# Designing a minibinder for a Tyr recombinase domain-containing protein

The target is a Tyr recombinase domain-containing protein from Pseudomonadota.

Target sequence: METQNANGMGCRVPWNKGKLTGQTPPLKLPEIWAIRTRLQIASNVRELAMFNLAIDSKLRACDLTRLRVQDICHGNHVGSRAIVMPQKTQRSVQFEITEHTRQSVEAWIAARHLKSADYLFPSRIHTSQHLSTRQYARLVHRWVASIGLDDTA

Starting binder: ELKELFREFIELLSEYPDMAKEYWKEIRAIFKEIIEIAKNSGGKYSKILYKVMKVLKKNFKKDIKEEEKQ

The predicted pose of the binder on its target:
């Protein structure tokens, strides 16, 4: 039986909220800054782009992991806003792309030499496929663990 | 160069004391970890610390700019 703890906005938002969907949990600005900074120090271009885009877009894991370069780029440049079509609703969703996200996503596209029709986050094993939602959830777990938030029971 | 970068970062924190206070836990945690890594690197301490200082300052400035937009 899947149940989620309802936290009444007390001192902490439960980390496991959104775990089943793979969405990034509600993080405070210093925590977002810290994850971003640690990924930059480690030179993890892929995860930095992924994290920043997850924060800006608030897309579900299934929609984030299926993005293609053309969904956020026009030509060789990431725009200041993106319009994407979620898989289930058939209605577009818009979100702003911050400078953190634009810079990191452009760096990732350049480093991986991704083309317009490519998945933005290809699977490392089967590069013609996109990153799975399960693998994305593991990345989210690692990011949150890196700043001392325990997401295990 | 490391001394100058460190001084510039401290000045930046002093100009934005409320944000510096909010971010201090994470700033300190990152420095503590980097010092640990530098100890294990066989003496490349100042080069590692210089890189970390550049990233910290740059990203803190970006968050300042985002806050000022609001």
């Amino acid at each position: 039986m899947e149940t989620q703890n309802a936290n009444g906005m007390g001192c902490r938002v439960p980390w496991n909220k959104g775990k089943l969907t793979g969405q990034t949990p509600p993080l405070k600005l210093p925590e977002i800054w810290a994850i971003r900074t640690r990924l930059q120090i480690a030179s993890n271009v892929r995860e930095l782009a992924m994290f920043n885009l997850a924060i800006d877009s608030k897309l579900r894991a299934c929609d984030l992991t299926r993005l293609r370069v053309q969904d956020i780029c026009h030509g060789n440049h990431v725009g200041s806003r993106a319009i994407v079509m979620p898989q289930k609703t058939q209605r577009s969703v818009q979100f702003e792309i911050t400078e953190h996200t634009r810079q990191s996503v452009e760096a990732w596209i350049a480093a991986r030499h991704l083309k317009s029709a490519d998945y933005l986050f290809p699977s490392r094993i089967h590069t013609s496929q996109h990153l799975s939602t399960r693998q994305y959830a593991r990345l989210v777990h690692r990011w949150v663990a890196s700043i001392g938030l325990d997401d295990t029971a | 160069e490391l001394k100058e970068l460190f001084r510039e970062f401290i000045e930046l924190l002093s100009e934005y004391p409320d944000m510096a206070k909010e971010y201090w836990k994470e700033i300190r945690a990152i420095f503590k970890e980097i010092i640990e890594i530098a100890k294990n690197s066989g003496g490349k301490y100042s080069k590692i610390l210089y890189k970390v200082m550049k990233v910290l300052k740059k990203n803190f400035k970006k968050d300042i700019k985002e806050e000022e937009k609001q």

All structures and binding outcomes here are predictions from a computer model's assessment of the interface, not measurements.

## Design 1: F to D at position 60, D to K at position 63

In the starting binder, our first baseline, F60 grazes target W33 and D63 packs against it. What do these charge changes do?

Result: The calculation strongly disfavors the pair and finds no reliable binding pose. Losing the F60 ring may destabilize the binder, but either mutation could be responsible.

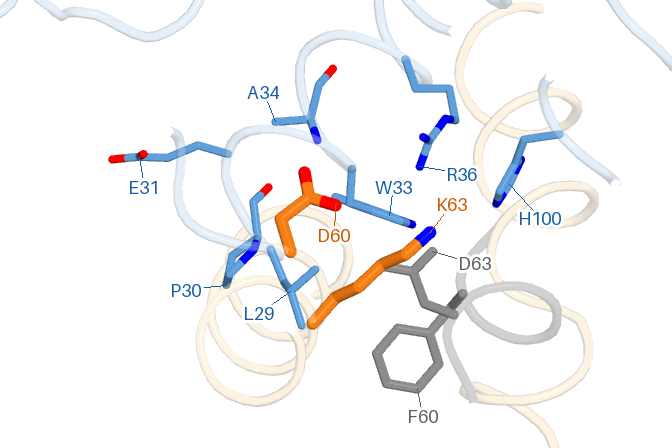
D to K at 63 and F to D at 60, overlaid on the baseline pose near target W33 (old side chains gray, new orange, target blue). Throughout, dashed lines are the polar contacts of just the one model drawn; some don't hold up in repeat predictions, and the text doesn't count them.

## Design 2: K to I at position 62, D to Y at position 63

Binder K62 lies against target H100 and hydrogen-bonds to target Q103, while D63 touches target W33. How do uncharged replacements fare?

Result: This design is far inferior by the score. With no dependable pose, contacts cannot explain why.

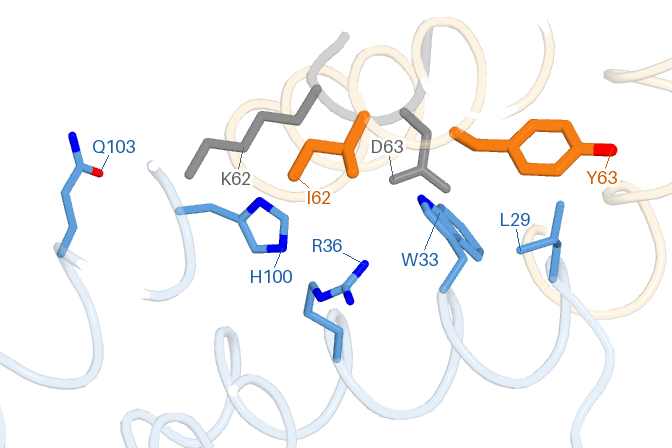
D to Y at 63 and K to I at 62, with target W33, H100 and Q103.

## Design 3: E to T at position 33, E to F at position 67

Binder E33 forms a salt bridge with target R38, and E67 brushes target L29. What follows from replacing both acids?

Result: The pair is heavily disfavored. T33 hardly reaches R38 and F67 finds no stable partner, though binder D63 and E66 gain contacts with target H100 and T98, respectively. The lost salt bridge is a plausible cause.

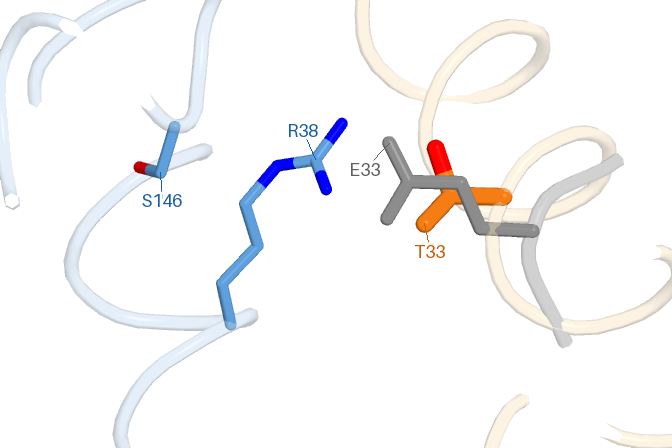
E to T at 33, with target R38 and S146.

## Design 4: V to I at position 52

Binder V52, on helix 3, packs against target I41. What does an extra carbon do?

Result: The calculation disfavors it. I52 still meets I41, and binder E22 gains contact with target P30. These contacts do not explain the decline, though space may be tight.

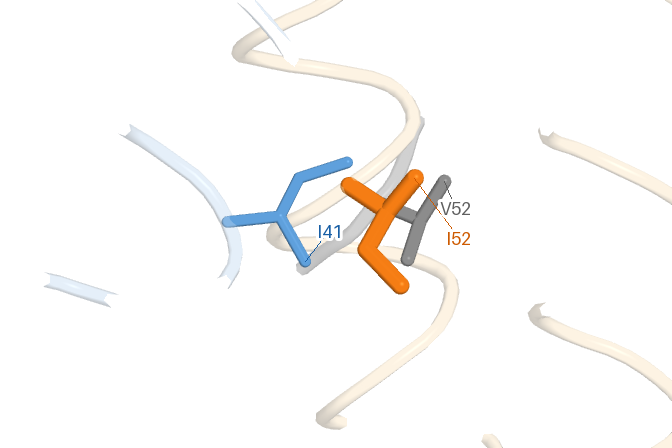
V to I at 52, with target I41.

## Design 5: E to D at position 26, L to I at position 56

Binder E26 rests on target P30, W33 and A34, and L56 on target W33 and T37. How do close chemical relatives compare?

Result: They are much inferior by the score. D26 keeps only A34, and I56 only W33. The shorter acid may cover this nonpolar patch poorly, although its effect is not isolated.

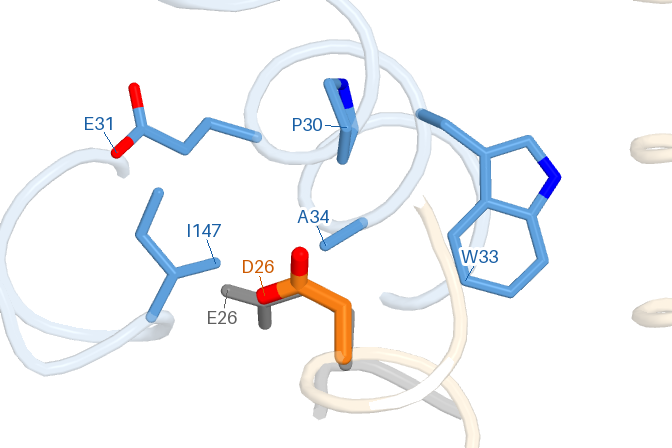
E to D at 26, with target P30, W33 and A34.

## Design 6: L to M at position 56

Binder L56 touches target W33 and T37. What happens with an unbranched side chain?

Result: The calculation favors M56, and this becomes the baseline. M56 packs on W33 but not T37, and binder N59 and D63 stop packing on W33. Contacts alone do not explain the gain; flexible methionine may fit the ring better.

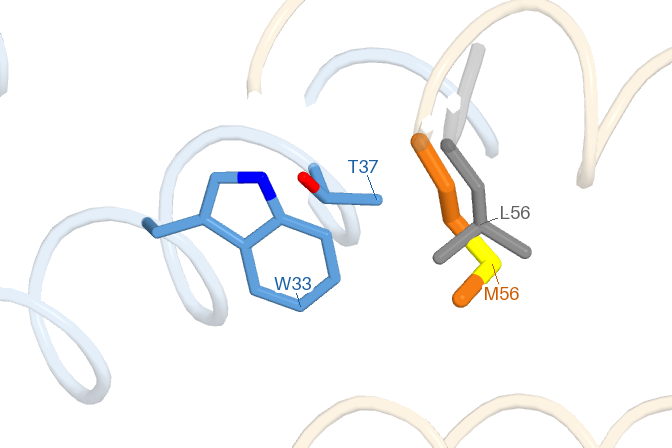
L to M at 56, with target W33 and T37.

## Design 7: E to H at position 26, E to F at position 66

Binder E26 covers target P30, W33 and A34, while E66 only skims target T98 and E99. How do rings compare with acids?

Result: The design is superior by the score, and both mutations enter the baseline. H26 keeps the same partners, while F66 packs on target L29, joined by binder D63 and E67. Binder N59 again packs on W33, and K62 loses its hydrogen bond to target Q103. Covering nonpolar L29 plausibly helps, but neither mutation is tested alone.

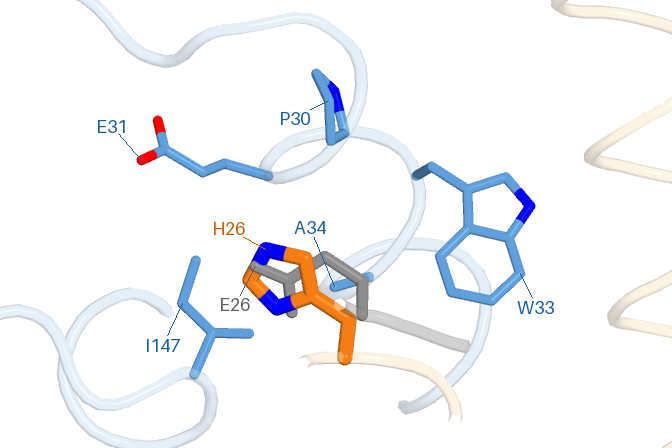
E to H at 26, with target P30, W33 and A34.

## Design 8: M to I at position 56, E to R at position 67

Binder M56 packs on target W33 and shares a backbone hydrogen bond with it; E67 touches target L29. What do branching and a charge reversal bring?

Result: The score is essentially level, so the baseline stays. I56 and R67 keep the packing, and the backbone bond passes to binder N59. Binder D63 moves from L29 to W33, and V55 leaves target T37. Isoleucine appears tolerable in this setting.

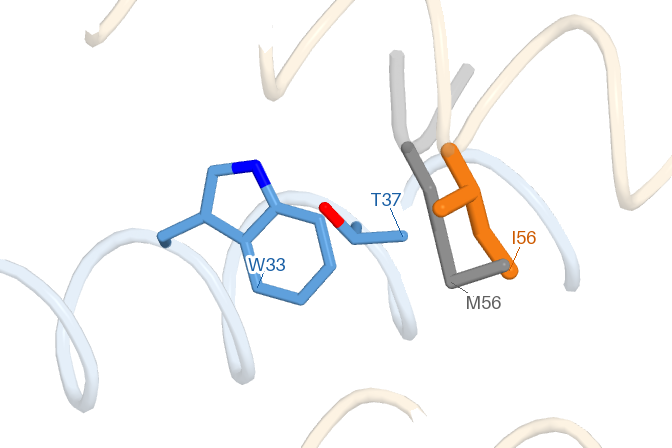
M to I at 56, with target W33 and T37.

## Design 9: M to N at position 56, F to E at position 66

Binder M56 sits against target W33, and F66 against target L29. How do polar side chains fare here?

Result: They are strongly disfavored, and no convincing pose emerges. Both mutations remove nonpolar packing, a likely cost that cannot be divided between them.

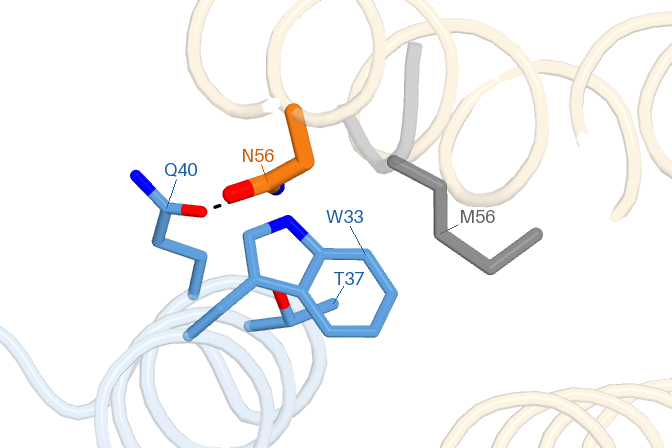
M to N at 56, with target W33, T37 and Q40.

## Design 10: A to F at position 29, D to S at position 63

Binder A29 just reaches target R38, and D63 packs on target L29. What if one grows and the other shrinks?

Result: By the score this is far inferior, with no trustworthy pose. F29 might crowd the interface, or D63 might be missed.

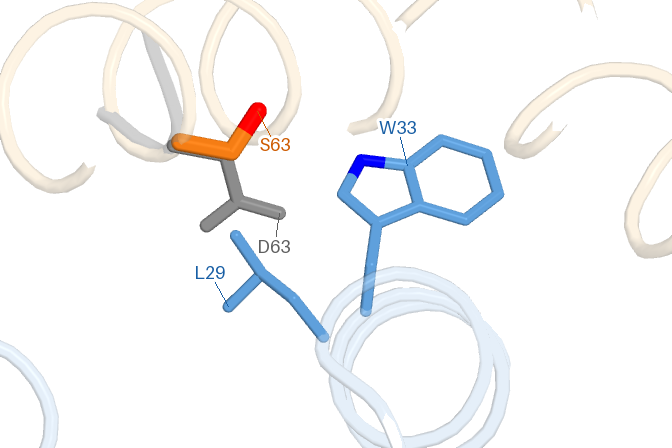
D to S at 63, overlaid on the baseline pose beside target L29 and W33.

## Design 11: E to A at position 68

Binder E68, near the chain's end, has no lasting target contact. Does trimming it matter?

Result: The calculation is about indifferent, and E68 stays. A68 also lacks a steady partner, suggesting this position lies outside the interface.

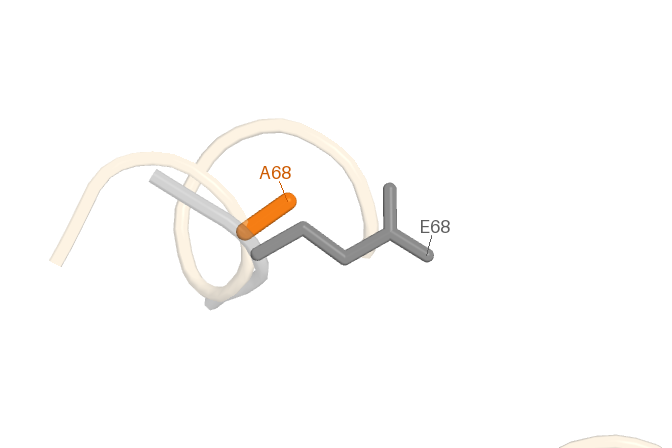
E to A at 68, with no target residue close enough to draw.

## Design 12: I to E at position 30

Binder I30, on helix 2, packs against target W33, T37 and R38. What does an acid do here?

Result: It is disfavored by the calculation. E30 packs on R38 and forms a salt bridge with it, but loses W33 and T37. The charge pair apparently cannot repay that lost packing.

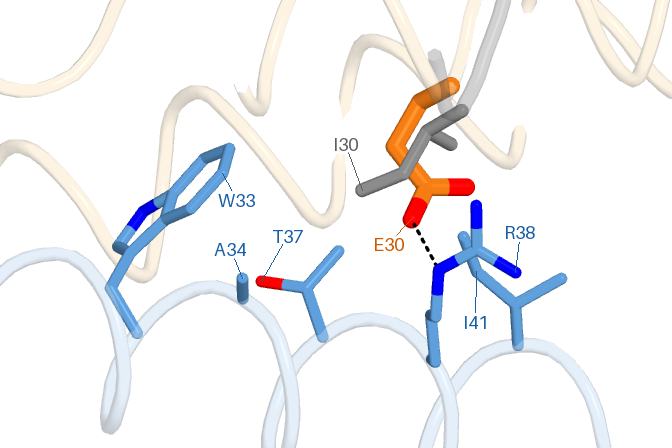
I to E at 30, with target W33, T37 and R38.

## Design 13: K to S at position 62

Binder K62 leans on target H100. What does a short polar side chain change?

Result: The score scarcely moves, and K62 remains. S62 only grazes H100, so the lysine's packing seems to contribute little.

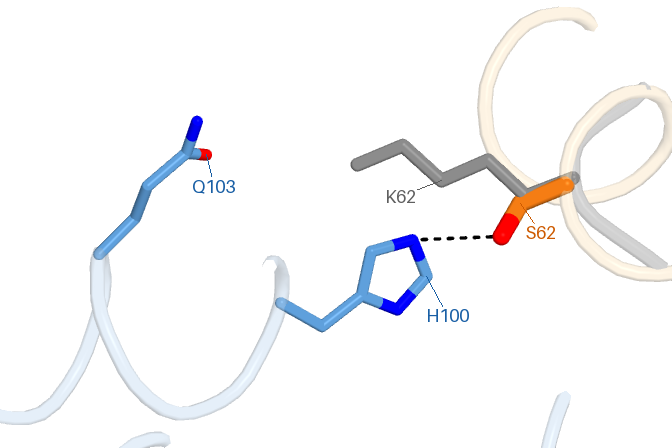
K to S at 62, with target H100 and Q103.

## Design 14: I to D at position 27, K to E at position 51

Binder I27 packs on target W33, and K51 hydrogen-bonds to target S43. How are acids received at these sites?

Result: The calculation strongly disfavors them and cannot place the binder confidently. Charge against the tryptophan is probably costly, and glutamate cannot donate the lysine's hydrogen bond. Either could dominate.

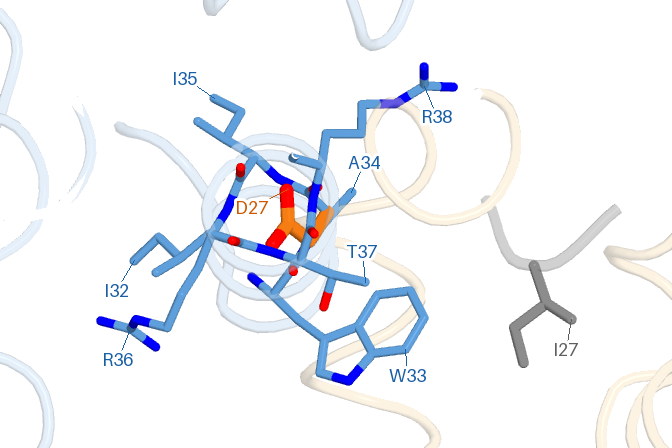
I to D at 27, overlaid on the baseline pose near target W33 and T37.

## Design 15: I to L at position 27

Binder I27 contacts target W33. Does its isomer behave differently?

Result: Leucine is inferior by the score, although it still packs on W33. With the partner unchanged, the difference may lie in side-chain shape.

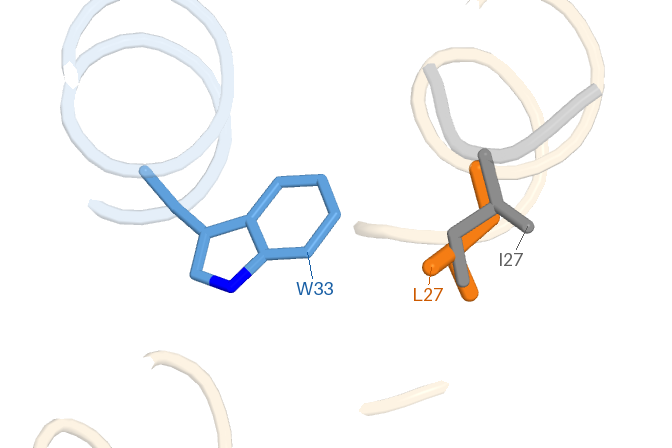
I to L at 27, with target W33.

## Design 16: E to R at position 67

Binder E67 rests against target L29. What does reversing its charge do alone?

Result: The design is neither favored nor disfavored to any clear degree, so E67 stays. R67 keeps the L29 contact, while binder D63 loses it. Either long side chain can probably offer its nonpolar stem to the leucine.

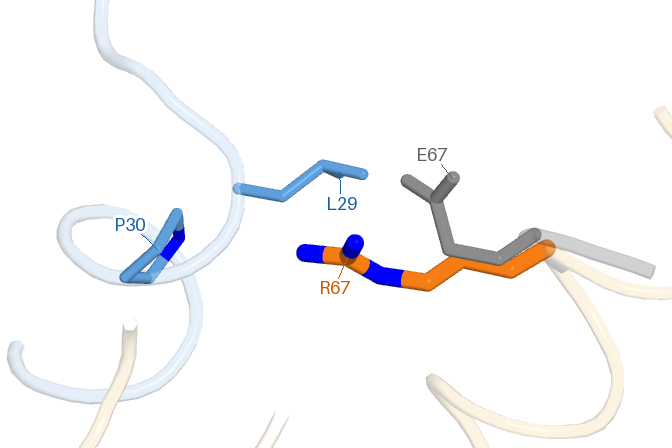
E to R at 67, with target L29 and P30.

## Design 17: V to I at position 55, K to D at position 62

Binder V55 touches target T37 and Q40, and K62 touches target H100. What comes of enlarging one and making the other acidic?

Result: The calculation favors the pair, which joins the baseline. I55 keeps its partners and also reaches target I41, while D62 hydrogen-bonds to H100. Fuller packing and an acceptor for the histidine could each help; their shares are unknown.

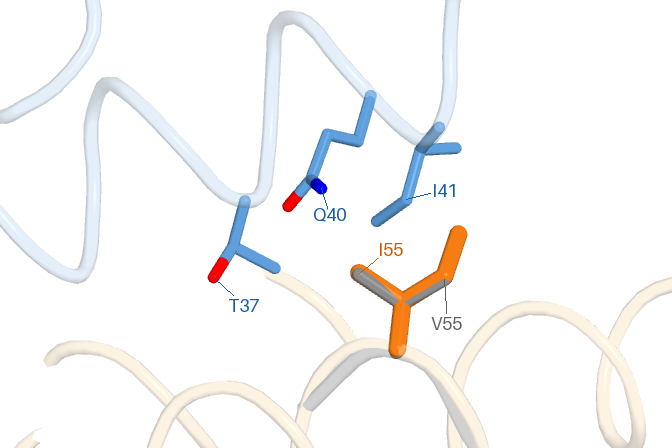
V to I at 55, with target T37, Q40 and I41.

## Design 18: I to L at position 27, D to T at position 62

Binder I27 packs on target W33, and D62 hydrogen-bonds to target H100. How does this combination compare?

Result: It is far inferior by the score and has no reliable pose. L27 was disfavored alone, and giving up the aspartate may add to the cost.

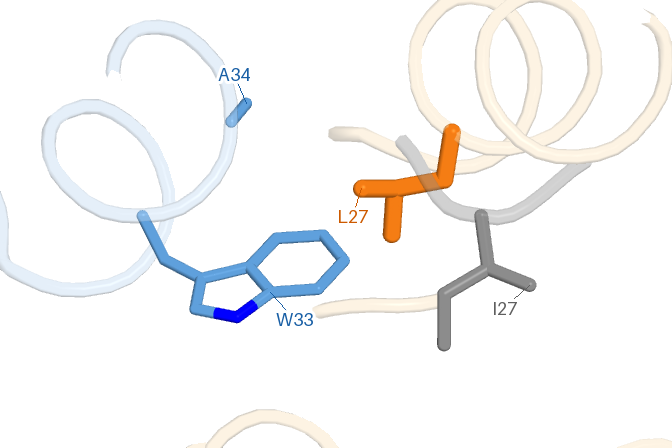
I to L at 27, with target W33 and A34.

## Design 19: K to L at position 51, D to W at position 63

Binder K51 hydrogen-bonds to target S43 and the backbone of target I41, while D63 touches target L29. What do hydrophobic replacements do?

Result: The pair is sharply disfavored. L51 has no steady contact. W63 packs on target L29, P30 and W33, and binder D62 also reaches W33, but binder H26, I27 and I30 all lose it. The bulky ring may displace helix 2, and the missing K51 bonds may also matter.

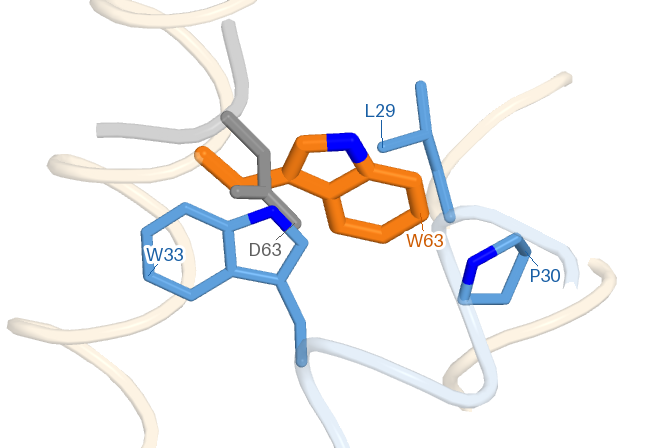
D to W at 63, with target L29, P30 and W33.

## The final design

Design 17 is the best overall, far superior to the start by the score and with a confidently predicted interface. It carries E to H at position 26, V to I at 55, L to M at 56, K to D at 62 and E to F at 66.

Final binder: ELKELFREFIELLSEYPDMAKEYWKHIRAIFKEIIEIAKNSGGKYSKILYKVMKIMKKNFKDDIKFEEKQ

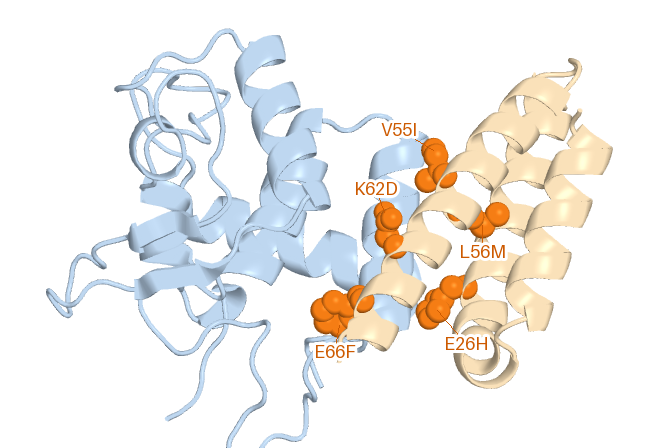
The final complex, with the target pale blue, the binder pale orange and mutated side chains as orange spheres.

## What this target wants from a binder

The predictions favor close packing around target W33, supplied by binder Y23, H26, I27, I30, M56 and N59. Isoleucine is preferred over leucine at 27 and over glutamate at 30. Methionine is favored over leucine at 56, where isoleucine also appears tolerable.

Nonpolar side chains flank this center: binder V52 and I55 meet target I41, and F66 covers target L29. H26, I55, D62 and F66 each arrived in a pair, so their individual value is uncertain.

The favored design also holds polar links from binder E33 to target R38, K51 to target S43 and the I41 backbone, N59 to target T37 and Q40, and D62 to target H100. Binder positions 67 and 68 tolerate some change.

The predictions argue against enlarging V52 or trading the packing around W33 for charge. They also suggest keeping binder E33, K51 and D63, since every design replacing one is strongly disfavored, though always alongside another mutation.